The target is a DUF2153 domain-containing protein from Thermoproteaceae. Its site is a largely helical surface where nonpolar side chains lie among charged ones.

Target sequence: MSHEVPTSDVVLEYLESMMERLDQWVKEQERQVKELESHGEAMKAADRLALLYSAQAMLNYIARVLKDFESWLSNPVVTSVMPEDMLRRLEAMLREVAIKFIQVDIAHTSEYRDLLSKFAKEGKVPSILMLYVQQRPQPPTRRRGGEEGGTPRFF

Starting binder: MSIKELLRELAEALERGDRERILEVLRELRRKLKDVSVKELPGGSIVASIILDEDESDIDDDEFKEPKEAIVKGLESSSVNVFIKFLRRFR

Predicted starting complex, target first:
Amino acid sequence: MSHEVPTSDVVLEYLESMMERLDQWVKEQERQVKELESHGEAMKAADRLALLYSAQAMLNYIARVLKDFESWLSNPVVTSVMPEDMLRRLEAMLREVAIKFIQVDIAHTSEYRDLLSKFAKEGKVPSILMLYVQQRPQPPTRRRGGEEGGTPRFF
Amino acid sequence: MSIKELLRELAEALERGDRERILEVLRELRRKLKDVSVKELPGGSIVASIILDEDESDIDDDEFKEPKEAIVKGLESSSVNVFIKFLRRFR
């Protein structure tokens, strides 16, 4: 095949699953932030930094997924062999994923970034970095299933 | 125009489906910001990656929240397929 991607149905199912995970992740982050605000700040500092790294890792993952599908949609050979109906559905789903990415960005990462800057100035960041490096997200298909071989990636 | 004003203009252009204006605003953002990429796909979709935050403490969360929300609304109604990614710089 001129491309290594699974069938259109598998790709659409993967995108739908990612949308559901994003929704669940956003709700859990909001819940955890509210719990931390109700407790003493010093007791929960490491947990807040872990939430920041988790949010950044999720945004990087989504950005990488969007970039991979962008590369597909940039290739006229790929788009010419894909049924037109499936191409439209894929583009509609990618549009929804991109919109959700902005919503996640609005809701969570700006606040967590401010906390990271504060804790970095106070010298509290190194232990959180080790926790972040040990995370391993469950890959839905392949290529770079999570952060297995490397340091966190940032854009 | 300021970055915030440009983002609002982008949202309005998205809502109208004004492809030429969308690209014009994205290019203006690229001139004002260090890391903006804009790409047109063969099928007509536009892909943009934008890093708004150049320093860890200078950007107020509330400053860009409203323009980003407007962009979401514009994207939901736009006749032009645009994929926008707001990326973060981590120090």

The binder initially lays its strands and third helix across the target's L94, I99, F101, I102 and I106, with salt bridges to E70, D105 and R113. All structures and binding outcomes here are computational estimates, and none has been measured. Each design adds binder substitutions to the template, meaning the best design so far.

## Design 1

I51P+E56D+S57D+D61P alters three positions without steady contacts, plus D61, which rests against the target's S110 near the like-charged D114. Predicted affinity falls sharply, and no reliable pose emerges. Prolines remove backbone hydrogen-bond donors and may disrupt strand 2 and helix 3, though neither is tested alone.

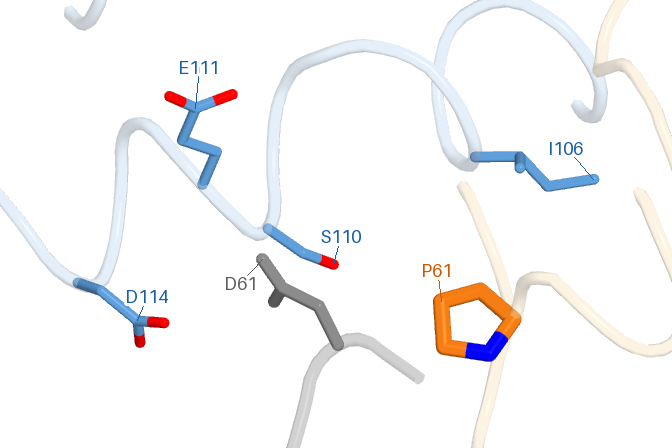
D61P (old side chain gray, new orange) is overlaid on the earlier pose beside target I106, S110, E111 and D114 (blue). These views use one predicted model apiece and draw its polar contacts as dashes; the description keeps to bonds found in a majority of the models.

## Design 2

K68A shortens a helix 3 lysine that forms a salt bridge with the target's D105 and lies against I106. The substitution is predicted to weaken binding greatly. The model cannot place the binder with confidence, suggesting that the starting interface depends on this lysine's charge, its long nonpolar stem, or both.

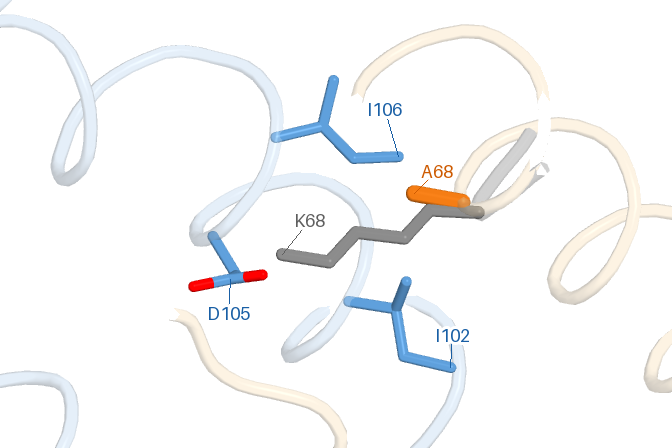
K68A is overlaid on the earlier pose with target I102, D105 and I106.

## Design 3

E56D trims a loop residue that has no stable contact with the target. Predicted affinity is essentially unchanged, and the template stays. The aspartate keeps the charge and also makes no lasting contact, so the interface probably registers little difference.

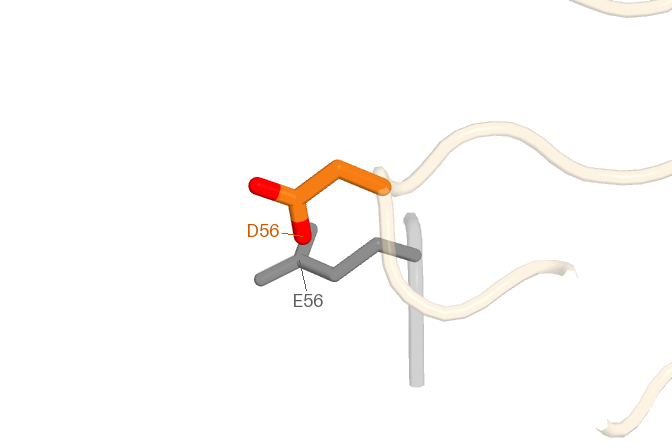
E56D is shown with the old binder overlaid on the new pose and no target residue nearby.

## Design 4

In D55Y+E69L+S77W+F86M, the original D55 has no steady partner, while E69 meets the target's I106, S77 grazes R95 and F86 rests on I102. This design is far less likely to bind, by the model, and has no dependable pose. A bulky tryptophan or the missing phenylalanine ring could be responsible, but the effects cannot be separated.

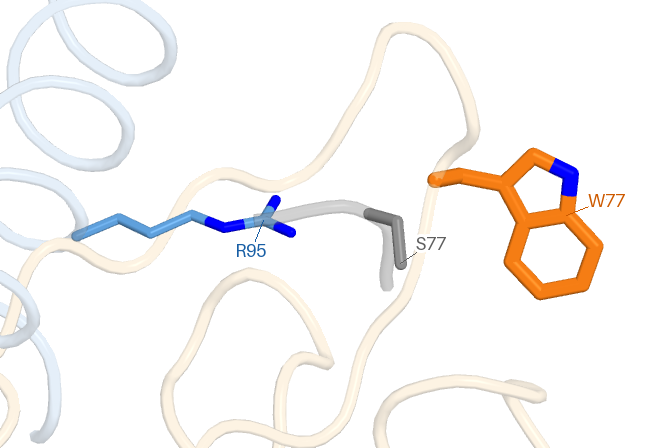
S77W is overlaid on the earlier pose next to target R95.

## Design 5

V47I+I59R+R89Q+F90Y changes V47, which touches the target's E70, I59, which brushes D114, the unengaged R89, and F90, which sits against Y53, L116 and F154. The modelled interaction gets weaker. Binder I47 still meets E70, R59 and Q89 find no steady partners, and Y90 hydrogen-bonds to the target's Q56 instead. Binder K39 also loses its hydrogen bond to target S74, and I84 its contact with I102. The new polar contact apparently fails to offset the combined changes.

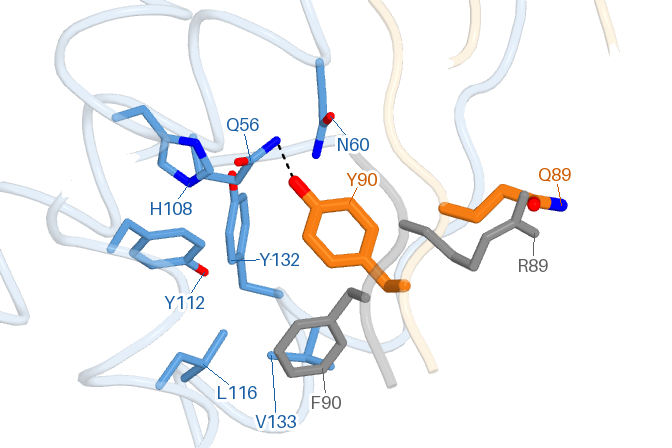
F90Y and R89Q are shown with target residues including Q56, N60, Y112 and L116.

## Design 6

F86V replaces the strand 3 ring that lies on the target's I102. It is predicted to diminish binding, and the pose becomes uncertain. Valine suits a strand but may be too short to cover this nonpolar patch.

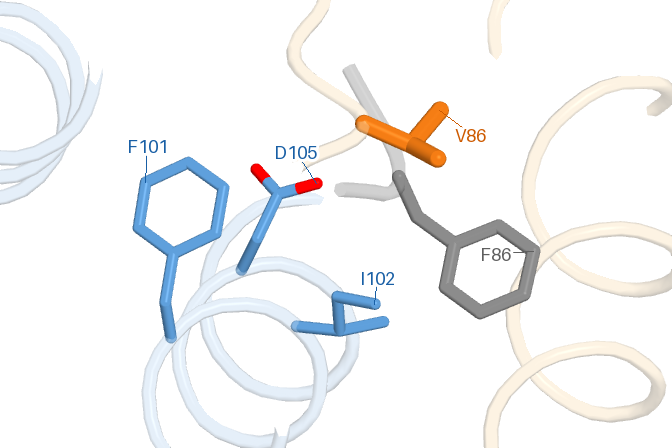
F86V is shown with target F101, I102 and D105.

## Design 7

F90V removes the loop ring that touches the target's Y53, L116 and F154. Predicted affinity holds about level, so the starting binder remains the template. Valine keeps none of those contacts steadily, which suggests that they contribute little in this pose.

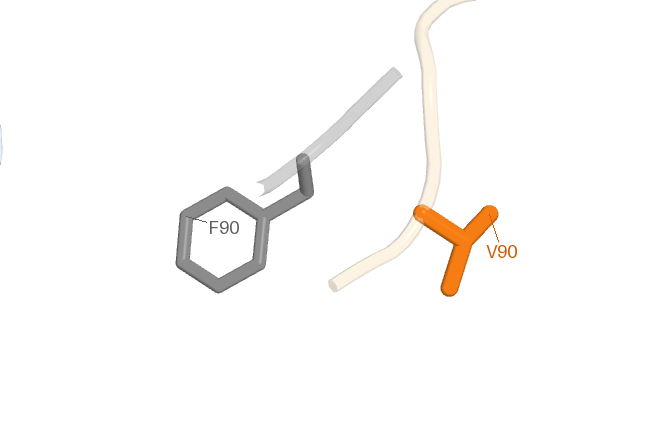
F90V is shown with the old binder overlaid on the new pose and no target residue in range.

## Design 8

N81I replaces a strand 3 asparagine that only skims the target's E91 and R95. Predicted affinity rises, and this design becomes the template. The isoleucine settles against target E91 and L94, probably offering a better partner for the leucine and the glutamate's carbon stem, while its branched shape suits a strand.

The pose also shifts. Binder S37 gains a hydrogen bond to target E70, P42 reaches T79 and S45 meets E91. Meanwhile binder F83 leaves target R95, I84 leaves I102, and R88 loses its salt bridge to D105.

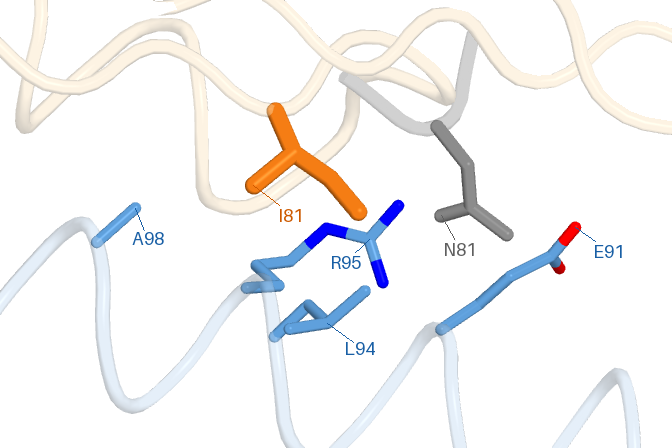
N81I is shown with target E91, L94, R95 and A98, the old binder overlaid on the new pose.

## Design 9

A48I enlarges a strand 2 residue in marginal contact with the target's E70. The design is less likely to bind, by the model, and is dropped. The isoleucine has no steady target partner, and the contacts do not explain the decline.

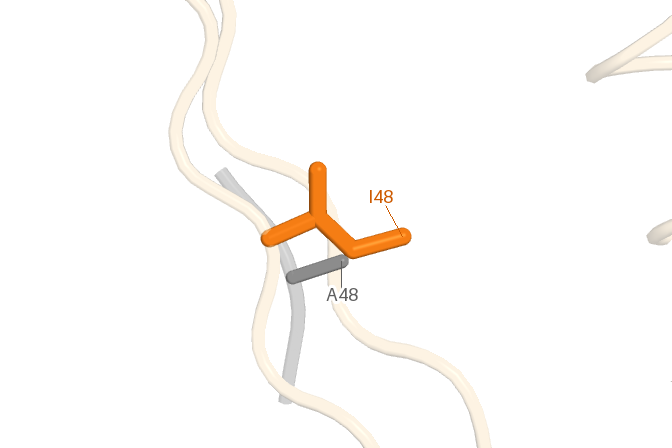
A48I is shown with no target residue close by.

## Design 10

G17N+G43T+K68A+S79D changes two loop glycines without steady contacts, S79 at the fringe of the target's R95, and K68, which now touches I102 and I106 and pairs with D105. The combination is predicted to boost binding substantially and becomes the template, retaining N81I.

Binder T43 nestles against the target's L87 and hydrogen-bonds to E91, a fitting use of threonine's methyl and hydroxyl. N17 makes no stable contact, D79 only grazes target R95, and A68 scarcely reaches I102 and I106. As the pose shifts, binder F64 meets target I106, D61 takes over the hydrogen bond to S110 from D62, and R88 regains its salt bridge with D105.

T43 is a plausible contributor, but no substitution is isolated. K68A was costly alone in design 2, so the new contacts, including R88's pairing, may compensate for it here.

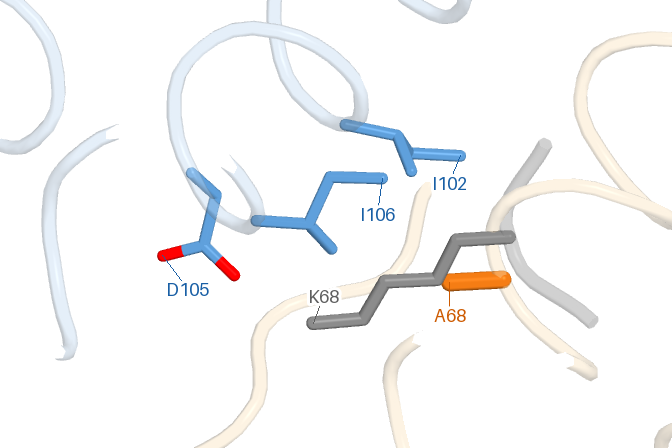
K68A is shown with target I102, D105 and I106.

## Design 11

S49A+F64N+K65D+R89H changes S49, hydrogen-bonded to the target's E70, F64 and K65, both against I106, and R89, which has a backbone hydrogen bond to R113. The modelled interaction gets much weaker, with no trustworthy pose. Removing the hydroxyl while putting short polar groups beside target I106 may undermine both areas at once.

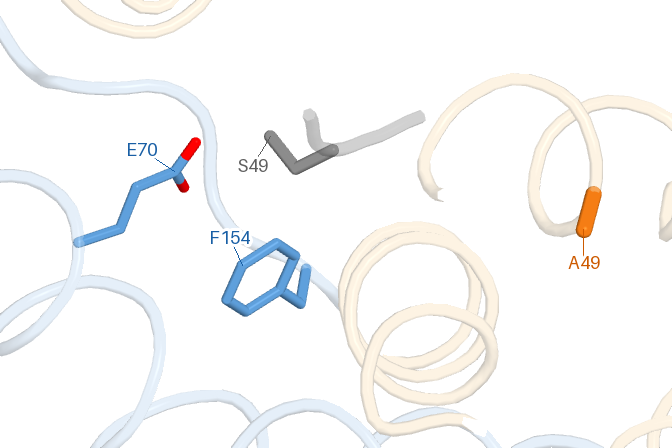
S49A is overlaid on the earlier pose with target E70 and F154.

## Design 12

In I51R+E69Q+F86Y+L87G, the original I51 has no steady partner, E69 touches the target's I106, F86 now only brushes D105, and L87 rests on F155. Predicted affinity falls steeply. Binder R51 reaches target F155, Q69 stays on I106, Y86 makes a backbone hydrogen bond to D105, and G87 hardly touches R113. Binder R89 and R91 lose their backbone hydrogen bonds to target R113 and S117. Glycine may loosen strand 3 and the tail beyond it, though the other substitutions could share the blame.

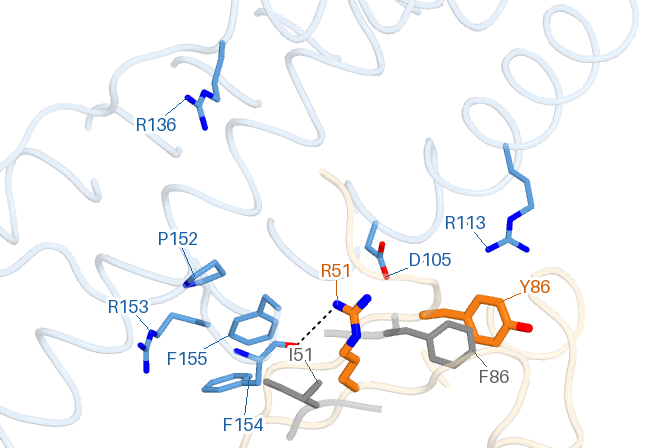
I51R and F86Y are shown with target residues including D105, R113, F154 and F155.

## Design 13

F83Y adds a hydroxyl to the ring lying among the target's L66, L94, A98 and F154. Predicted binding stays much the same, and the template is kept. Tyrosine retains L66 and A98 and meets F101 in place of the others, while binder R89 loses its backbone hydrogen bond to target R113. This patch seems to accept either ring.

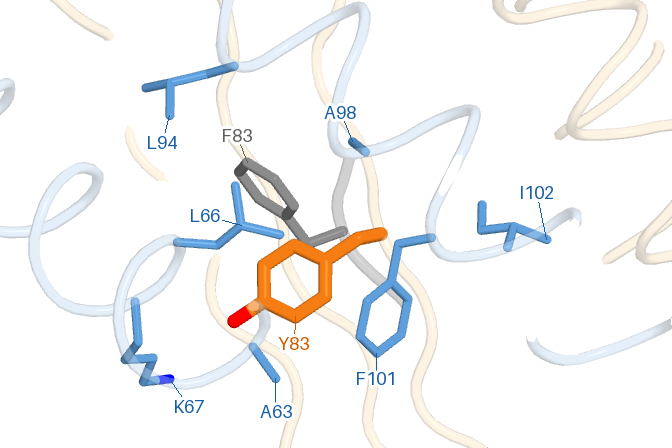
F83Y is shown with target residues including L66, L94, A98 and F101.

## Design 14

V47T+V82L+K85Y+R89K alters the now unengaged V47, V82 at the edge of the target's A98 and I102, K85 against F101 and F155, and R89 with its backbone bond to R113. The set is predicted to weaken binding markedly. Binder Y85 hydrogen-bonds to target Q56 and N60 and touches F101 and P137. T47 meets E70, L82 stays peripheral and K89 only skims R113. In the shifted pose, binder F83 trades target L94 and A98 for A63 and F101. That displacement may outweigh the new hydrogen bonds.

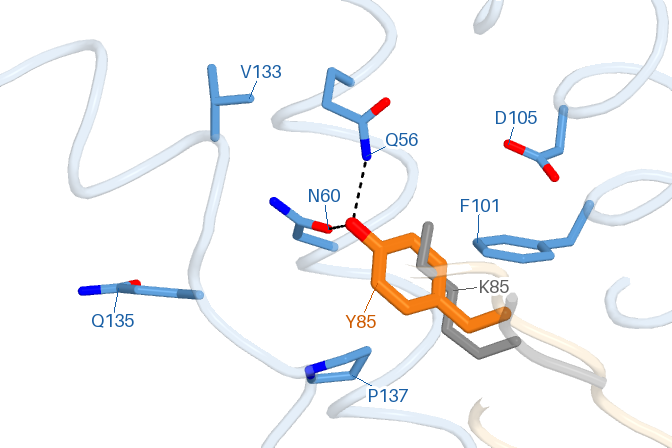
K85Y is shown with target residues including Q56, N60, F101 and P137.

## Design 15

A68F+I81L+L87V+R91K changes A68, just within reach of the target's I102 and I106, I81 against E91, L94 and R95, and L87 on F155. Binder R91 lies against the like-charged target R113 and has a backbone hydrogen bond to S117. The design is much less likely to bind, by the model.

Binder F68 does cover target I102 and I106, but L81 loses E91, V87 leaves F155 and K91 has no steady partner. The pose moves: binder F86 gains a backbone hydrogen bond to target D105, while R88 abandons D105 and T109 for a salt bridge with D114. These scattered losses probably exceed what the added ring provides.

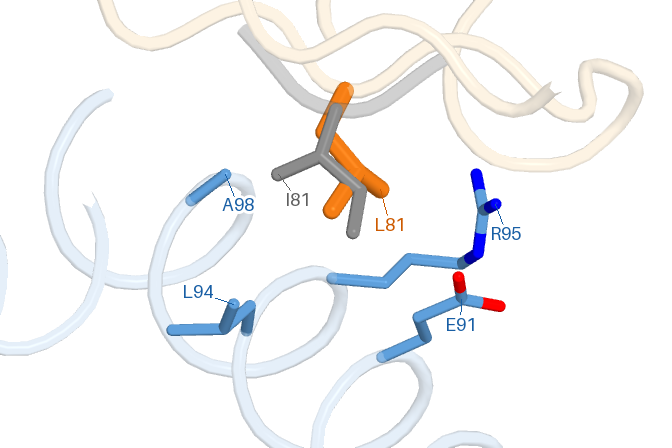
I81L is shown with target E91, L94, R95 and A98.

## What the target favors

The best overall is design 10, carrying G17N+G43T+K68A+S79D+N81I. Its modelled interface is confident, and its predicted binding is far stronger than that of the starting binder.

Final binder: MSIKELLRELAEALERNDRERILEVLRELRRKLKDVSVKELPTGSIVASIILDEDESDIDDDEFKEPAEAIVKGLESSDVIVFIKFLRRFR

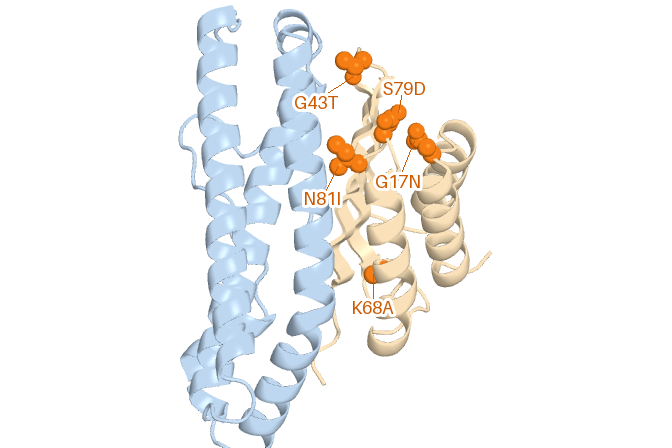
The final complex shows the target in pale blue, the binder in pale orange and the substituted side chains as orange spheres.

The predictions favor nonpolar coverage of the target's L94–I106 stretch. Isoleucine at binder position 81, beside target L94, is the only isolated gain, and either phenylalanine or tyrosine serves at 83, over target L66 and A98. Binder L75, V72 and F64 cover target I99, I102 and I106, while K85 and L87 lie against F155. Phenylalanine is preferred to valine at binder position 86, at least in the starting pose.

Around this core, the favored model has small hydroxyl side chains facing acids: binder S37 and S49 at target E70, and T43 and S45 at E91. Binder R88 pairs with target D105, and E54 and D61 with R113. Most of these roles are not tested individually.

The predictions argue against isoleucine at binder position 48 and against removing K68 without compensating contacts. More tentatively, they discourage prolines in strand 2 or helix 3, short polar residues at 64 and 65, and smaller residues at 87. Several designs gain hydrogen bonds yet lose predicted affinity, so new contacts are best judged alongside those they displace.